Binder substitutions against a Mesomycoplasma Smr/MutS family protein

The target is a Smr/MutS family protein from Mesomycoplasma, possibly a single domain of it.

Target sequence: MNNNWDRKYTIDLHGQNSDDAIIKLSNALFSFSNNENLDELEIIVGKGTGVLKIFIRDFLEKEGHFFIETEERDSFIVLKNNLKW

Starting minibinder: QSERAELRAIARRLLSMLERLKARLENGEPIELTPEEMDFIQRYLDRVRNPSARNKFRYLMRRAAENRAQ

Co-folded model of the target and the binder:
């Protein structure tokens, strides 16, 4: 049973400080990786001062996630994948 | 419709291409990319925010170019 409208997960971190944001992001990434029905996670960071965006970008890169950034919503879109090289 | 939807589609296509090429490499099969696929990767490679994935794309493109030169 494949439910396409349930394959995306969205979290909103705008306005949060880095400590609270990383806790919420870590929980979301854990849930994302453990739910085989999800293939996309969107992380909304907002415009703000840009500090949160830089912090989240560095975290996602350090963790090795496959993602893109959108300017339209000031967000990151992480795609689930099985790439292990 | 929106730029966000377009970016998501681009990212999914890149991921799909990478998974296909990885499978061929693991099976010892030739790495093949059409000129259109090669152009697509080169155009959007900088949007991939994983250095390991970017390095793998560069390697696979090199292998595809070598195969075509045969």
């Amino acid at each position: 049973m494949n439910n396409n409208w349930d394959r995306k997960y969205t979290i909103d971190l705008h306005g949060q400080n880095s400590d609270d944001a990383i806790i919420k992001l870590s929980n979301a990434l854990f849930s994302f990786s453990n739910n085989e029905n999800l293939d996309e996670l969107e992380i909304i960071v907002g415009k703000g001062t840009g500090v949160l965006k830089i912090f989240i970008r560095d975290f996602l890169e350090k963790e090795g996630h496959f993602f893109i950034e959108t300017e339209e919503r000031d967000s990151f879109i992480v795609l689930k994948n099985n790439l292990k090289w | 419709q929106s730029e966000r939807a377009e970016l998501r589609a681009i990212a999914r296509r890149l991921l799909s291409m990478l998974e296909r090429l990885k499978a061929r490499l693991e099976n010892g099969e030739p790495i093949e990319l059409t000129p259109e696929e090669m152009d697509f990767i080169q155009r959007y490679l900088d949007r991939v925010r994983n250095p390991s994935a970017r390095n793998k794309f560069r390697y696979l493109m090199r292998r595809a170019a070598e195969n075509r030169a045969q």

No experiment stands behind these structures or binding outcomes; all are computed predictions.

Trial 1. Do the binder substitutions R8L, A11P and R49K improve on the starting design, our first reference? Result: No, predicted binding is far worse. In the reference, R8 and A11 on helix 1 meet target E40 and I68 respectively, and loop residue R49 forms salt bridges with target E61 and E69. The variant cannot be placed reliably. Proline may disrupt the helix, but the three effects cannot be separated.

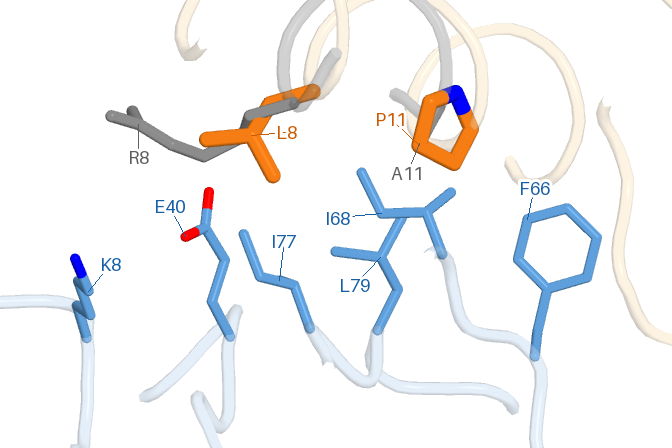
R8L and A11P near target E40 and I68, with old side chains gray, new ones orange and target residues blue. These views use one predicted model apiece and draw its polar contacts as dashes; the text follows the consensus of the predictions, so the two can differ.

Trial 2. Is A53H affinity-enhancing, affinity-reducing or neutral? Result: Affinity-enhancing, by prediction. On helix 3, alanine touches target F66, while histidine also reaches target L83. The ring may cover this hydrophobic patch more fully, although contacts along helix 1 shift too. A53H is carried forward in the new reference.

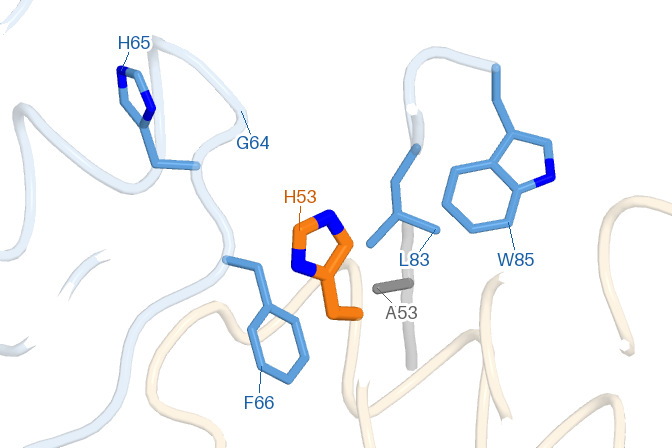
A53H near target F66, L83 and W85.

Trial 3. Which label fits R12K: beneficial, detrimental or neutral? Result: Detrimental to predicted binding. Lysine keeps this helix 1 position against target L79 but loses arginine's salt bridges to target D39 and E40. The charge is the same, so arginine's reach and hydrogen-bonding geometry probably matter.

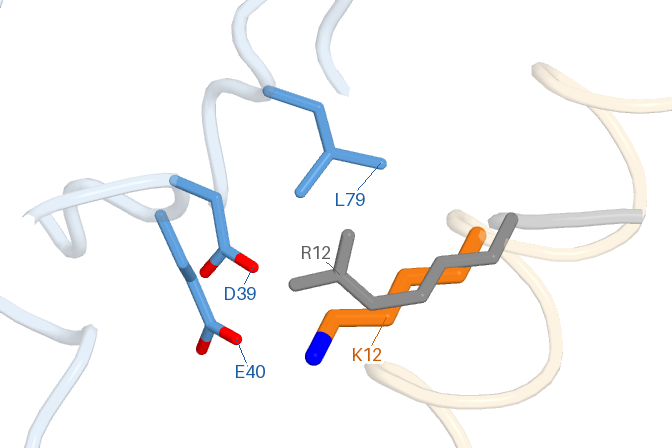
R12K near target D39, E40 and L79.

Trial 4. Is the L15F variant a weaker or stronger partner for the target? Result: Weaker, the prediction suggests. From helix 1, both side chains nestle among target F66, L79, N81 and L83. With phenylalanine, the binder gains contacts at target W85, but binder E19 and H53 lose theirs with target N82 and L83 respectively. The bulkier ring may disturb the surrounding fit.

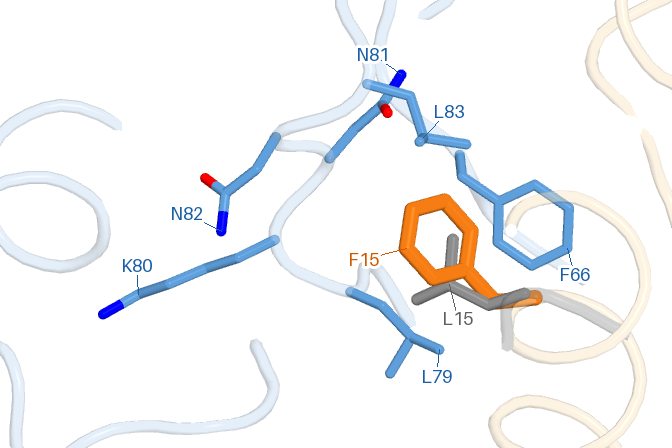
L15F among target F66, L79, N81 and L83.

Trial 5. What's the verdict on A11F? Result: Unfavourable, with far weaker predicted binding. Alanine rests against target I68, whereas the variant has no dependable binding arrangement. There is probably too little room for a ring where helix 1 meets this target strand.

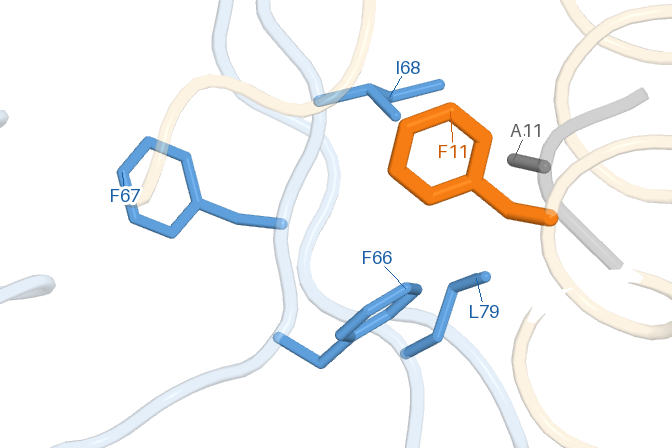
A11F near target F66, I68 and L79.

Trial 6. Would a variant with E3Q, R8L and N50S bind better or worse than the reference? Result: Worse, as modelled. On helix 1, E3Q removes a negative charge near target E72, and R8L gives up salt bridges to target E40 and E42. In the loop, N50S trades a hydrogen bond to the target's H65 backbone for one to its E61. The lost salt bridges are a plausible cause, but no substitution is isolated.

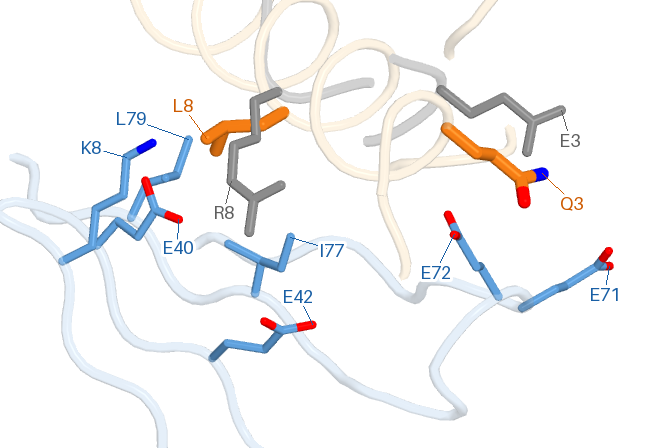
R8L and E3Q near target E40, E42 and E72.

Trial 7. Does L15K make this a better binder? Result: No, a far worse one in the prediction. Lysine still touches target F66 and L79 and hydrogen-bonds to the target's K80 backbone, but leucine's packing with target N81 and L83 disappears. Alongside L15F, this suggests a site suited to a medium-sized, nonpolar side chain.

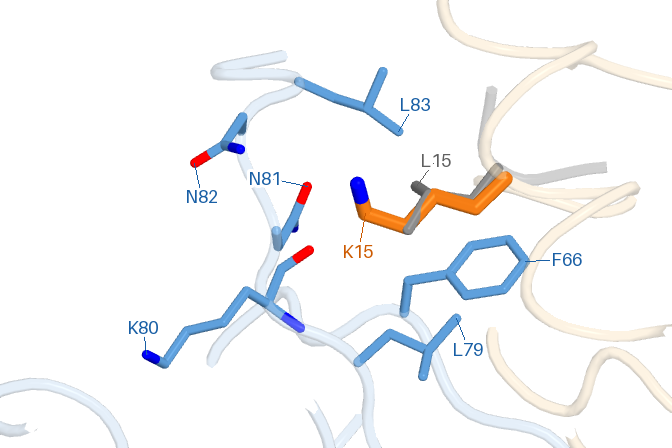
L15K near target F66, L79 and K80.

Trial 8. How should we classify K22A: affinity-enhancing, affinity-reducing or neutral? Result: Predicted to be neutral. Lysine on helix 1 lies against target L83 and W85, while alanine reaches only the tryptophan. Neither lysine's length nor its charge seems essential here.

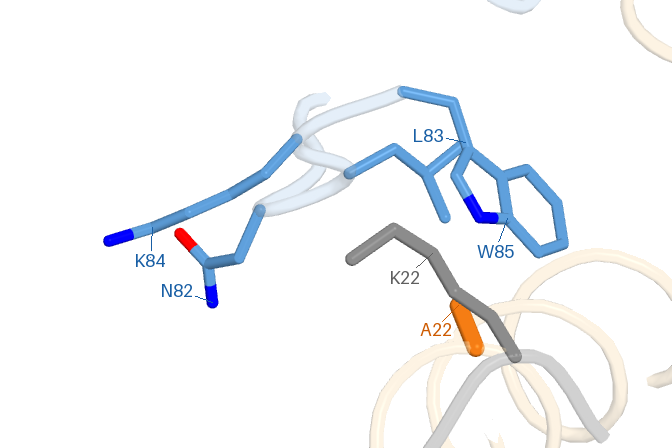
K22A near target L83 and W85.

Trial 9. Is E19I beneficial, detrimental or neutral? Result: Neutral for computed binding. Isoleucine keeps this helix 1 position against target L83 but cannot make glutamate's hydrogen bond to the target's N82 backbone. That bond appears dispensable. The reference stays as it is.

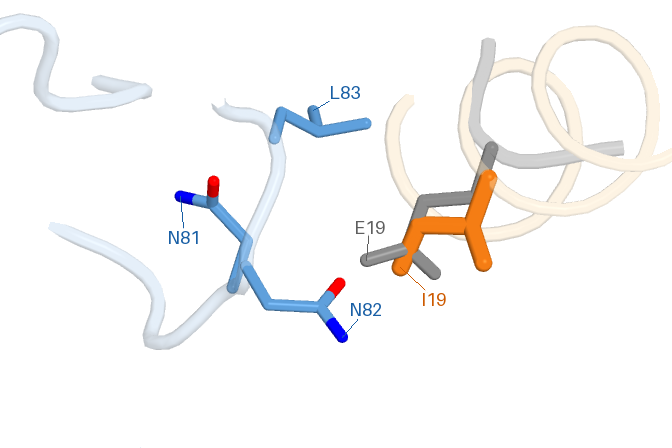
E19I near target N82 and L83.

Trial 10. Does K22I give the target a weaker or stronger partner? Result: Weaker, it appears from the prediction. Like alanine, isoleucine keeps target W85 and loses target L83. This time, however, binder L15 also parts from target L83, and binder L18 from target W85. Since alanine is tolerated, isoleucine's branched shape may be unsettling its neighbours.

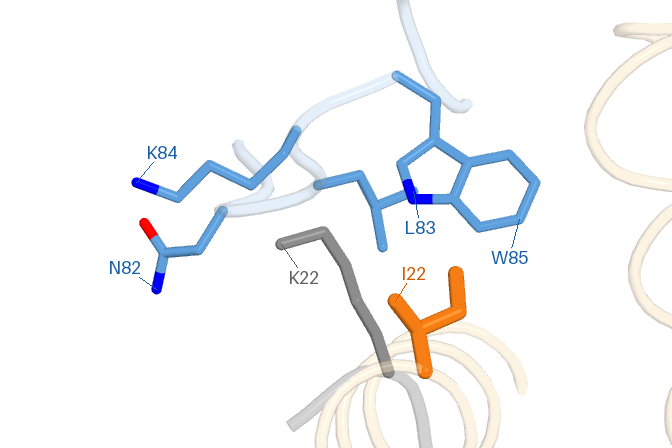
K22I near target L83, K84 and W85.

Trial 11. What's the verdict on L18K? Result: Unfavourable, with much weaker binding expected. Leucine on helix 1 sits against target L83 and W85, and lysine replaces that packing with a hydrogen bond to the tryptophan's backbone. A charged group is probably a poor exchange for hydrophobic contact here.

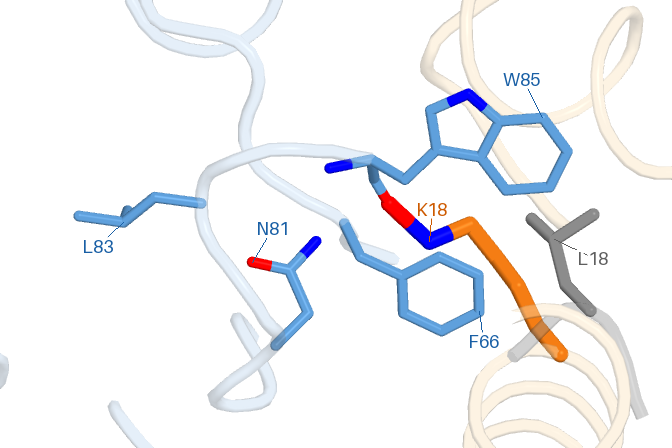
L18K near target F66, L83 and W85.

Trial 12. Would a variant with R49M, H53Q and K56V bind the target better or worse than the reference? Result: Far worse, by prediction. Beforehand, binder R49 forms a salt bridge with target E69, while H53 and K56 on helix 3 cover target F66, L83 and W85. No trustworthy complex emerges for the variant, so contacts cannot tell us which substitution is responsible.

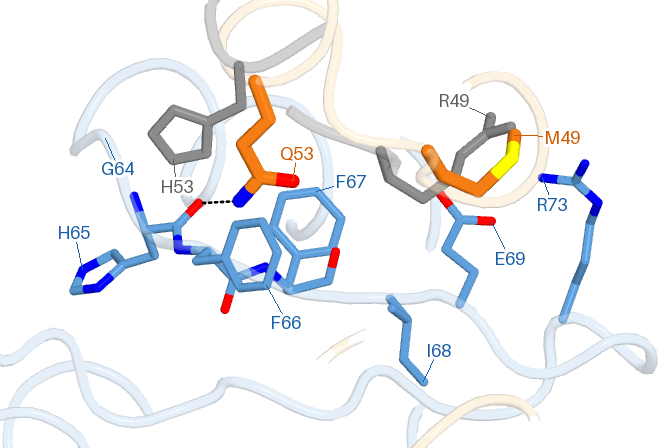
R49M and H53Q near target F66, F67 and E69.

Trial 13. Does H53N improve the binder? Result: No, it is predicted to bind worse. Asparagine keeps target F66 and adds a hydrogen bond to the target's H65 backbone, but misses target L83. Alanine also falls short of that leucine, which suggests that histidine's ring fits the patch better than either smaller residue.

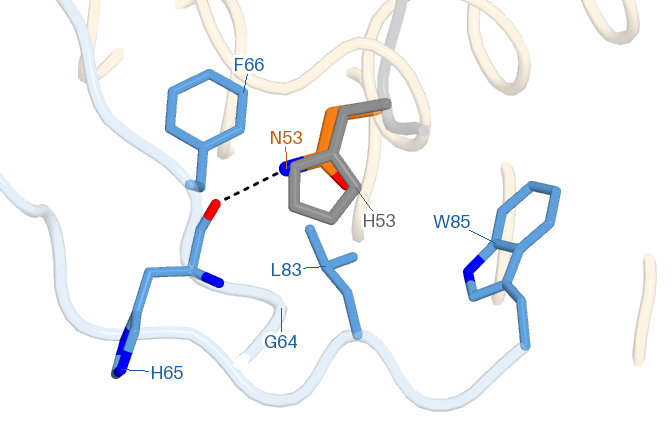
H53N near target H65, F66 and L83.

Trial 14. Does R49Y enhance affinity, reduce it or leave it alone? Result: It reduces predicted affinity. Tyrosine preserves the loop's backbone hydrogen bond with target F67 and exchanges the salt bridge to target E69 for a hydrogen bond. It reaches target R57 and F76 but leaves target I68. The ring may fit awkwardly despite its new contacts.

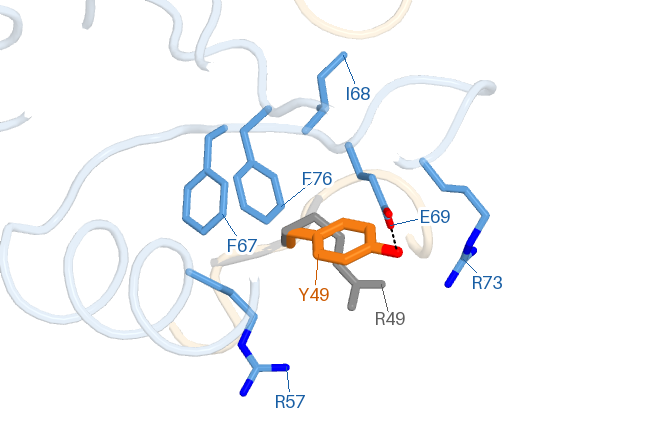
R49Y near target R57, F67, E69 and F76.

Trial 15. Which label suits R49A: beneficial, detrimental or neutral? Result: Beneficial, as computed. Alanine gives up the salt bridge to target E69 but keeps the backbone bond with target F67 and the packing against target F67 and I68. It also removes a positive charge near target R57. Tyrosine removes that charge too, so small size probably contributes. R49A joins A53H in the reference.

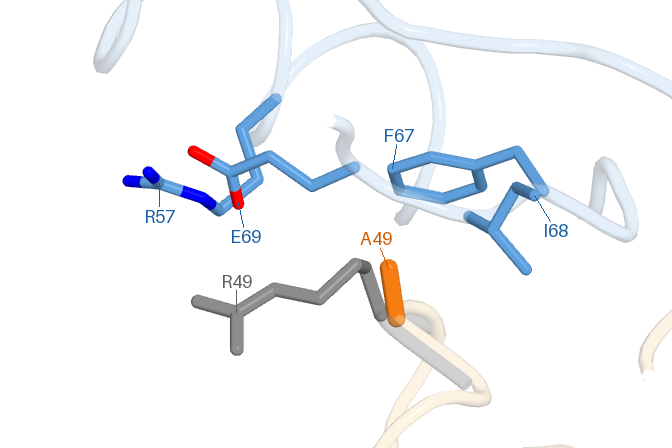
R49A near target R57, F67, I68 and E69.

Trial 16. Is the A49L variant a weaker or stronger partner? Result: Far weaker, according to the prediction. Leucine touches target F67, I68 and E69, but the backbone hydrogen bond with that phenylalanine is gone. Its bulk may keep the binder's loop from pairing with the target strand, something alanine and flexible arginine both allow.

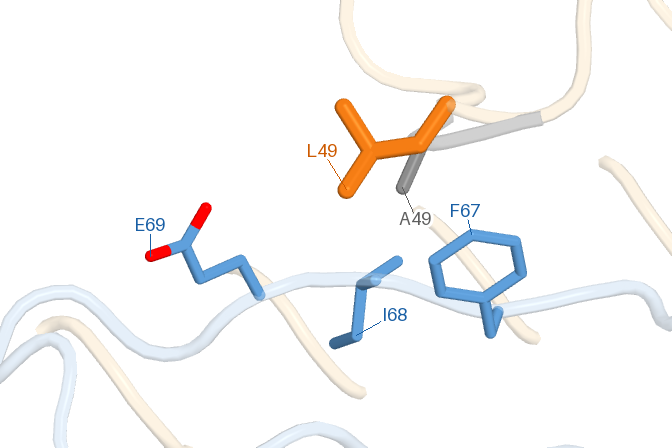
A49L near target F67, I68 and E69.

Trial 17. What's the verdict on L18Y? Result: Unfavourable, with weaker modelled binding. Leucine in the current reference contacts target F66, L83 and W85, and of these tyrosine retains only L83. Its larger, polar-tipped ring seems a poorer match for the hydrophobic cluster.

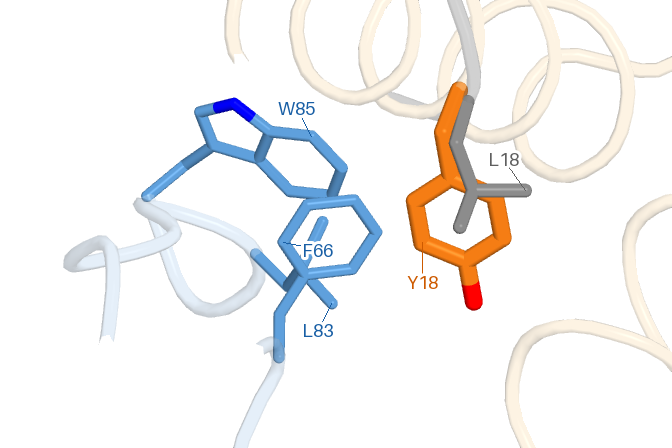
L18Y near target F66, L83 and W85.

Trial 18. Would a variant with R12Y, R47V and R63M bind better or worse? Result: Better than the reference, by prediction. Tyrosine stays against target L79 and replaces the salt bridges to target D39 and E40 with a hydrogen bond to the latter. On helix 2, valine settles against target I68, which arginine only grazes. Position 63 on helix 3 has no consistent target contact before or after. No substitution can take the credit alone, and all three enter the reference.

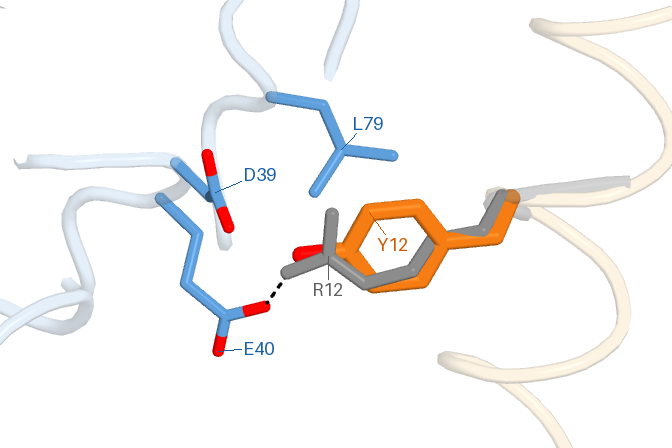
R12Y near target D39, E40 and L79.

Trial 19. Do R4V, R8L and H53N make a better binder? Result: No, a far worse one is predicted. In the reference, R4 and R8 on helix 1 form salt bridges with target E42 and E40 respectively, and binder H53 touches target F66 and L83. The variant's placement is too uncertain to interpret. H53N is unfavourable on its own, and losing the arginines may add to the cost.

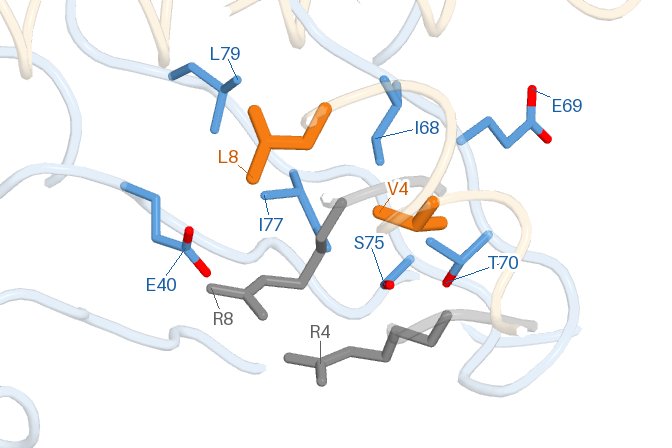
R4V and R8L near target E40, T70 and I77, with the variant overlaid on the reference's pose.

The best design is that of trial 18, carrying R12Y, R47V, R49A, A53H and R63M. It is predicted to bind far better than the start, with a confidently modelled interface.

Final sequence: QSERAELRAIAYRLLSMLERLKARLENGEPIELTPEEMDFIQRYLDVVANPSHRNKFRYLMRMAAENRAQ

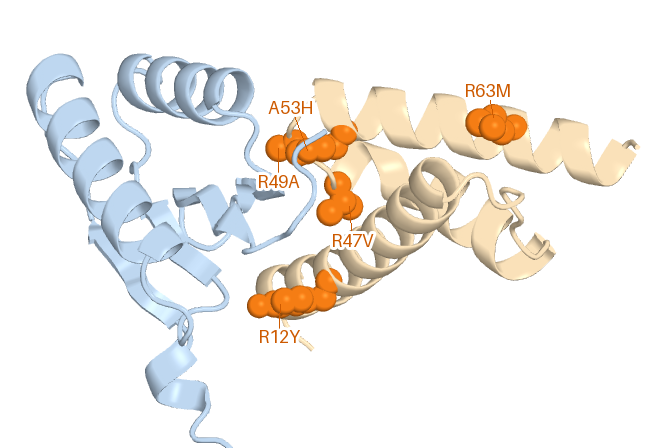
The final complex, with the target pale blue, the binder pale orange and side chains that differ from the start as orange spheres.

What does this target want from a binder? The predictions favour well-fitted cover for its hydrophobic F66, L79, L83 and W85. In the binder, that means leucine at 15 and 18, where lysine and the aromatic rings tried fare worse, and histidine at 53. Beside target F67 and I68, they favour alanine at binder positions 11 and 49, with the backbone of 49 hydrogen-bonded to the target strand. Added bulk at either position is best avoided.

Facing the target's acidic E40 and E42, the predictions favour keeping binder R4 and R8, though these are changed only in combinations. Binder position 12 seems to need a polar group that reaches target E40, as arginine and tyrosine do and lysine does not. Binder Y12, V47 and M63 are supported only as a set. The binder's edge is more forgiving, accepting isoleucine at 19 or alanine at 22, but isoleucine at 22 weakens predicted binding.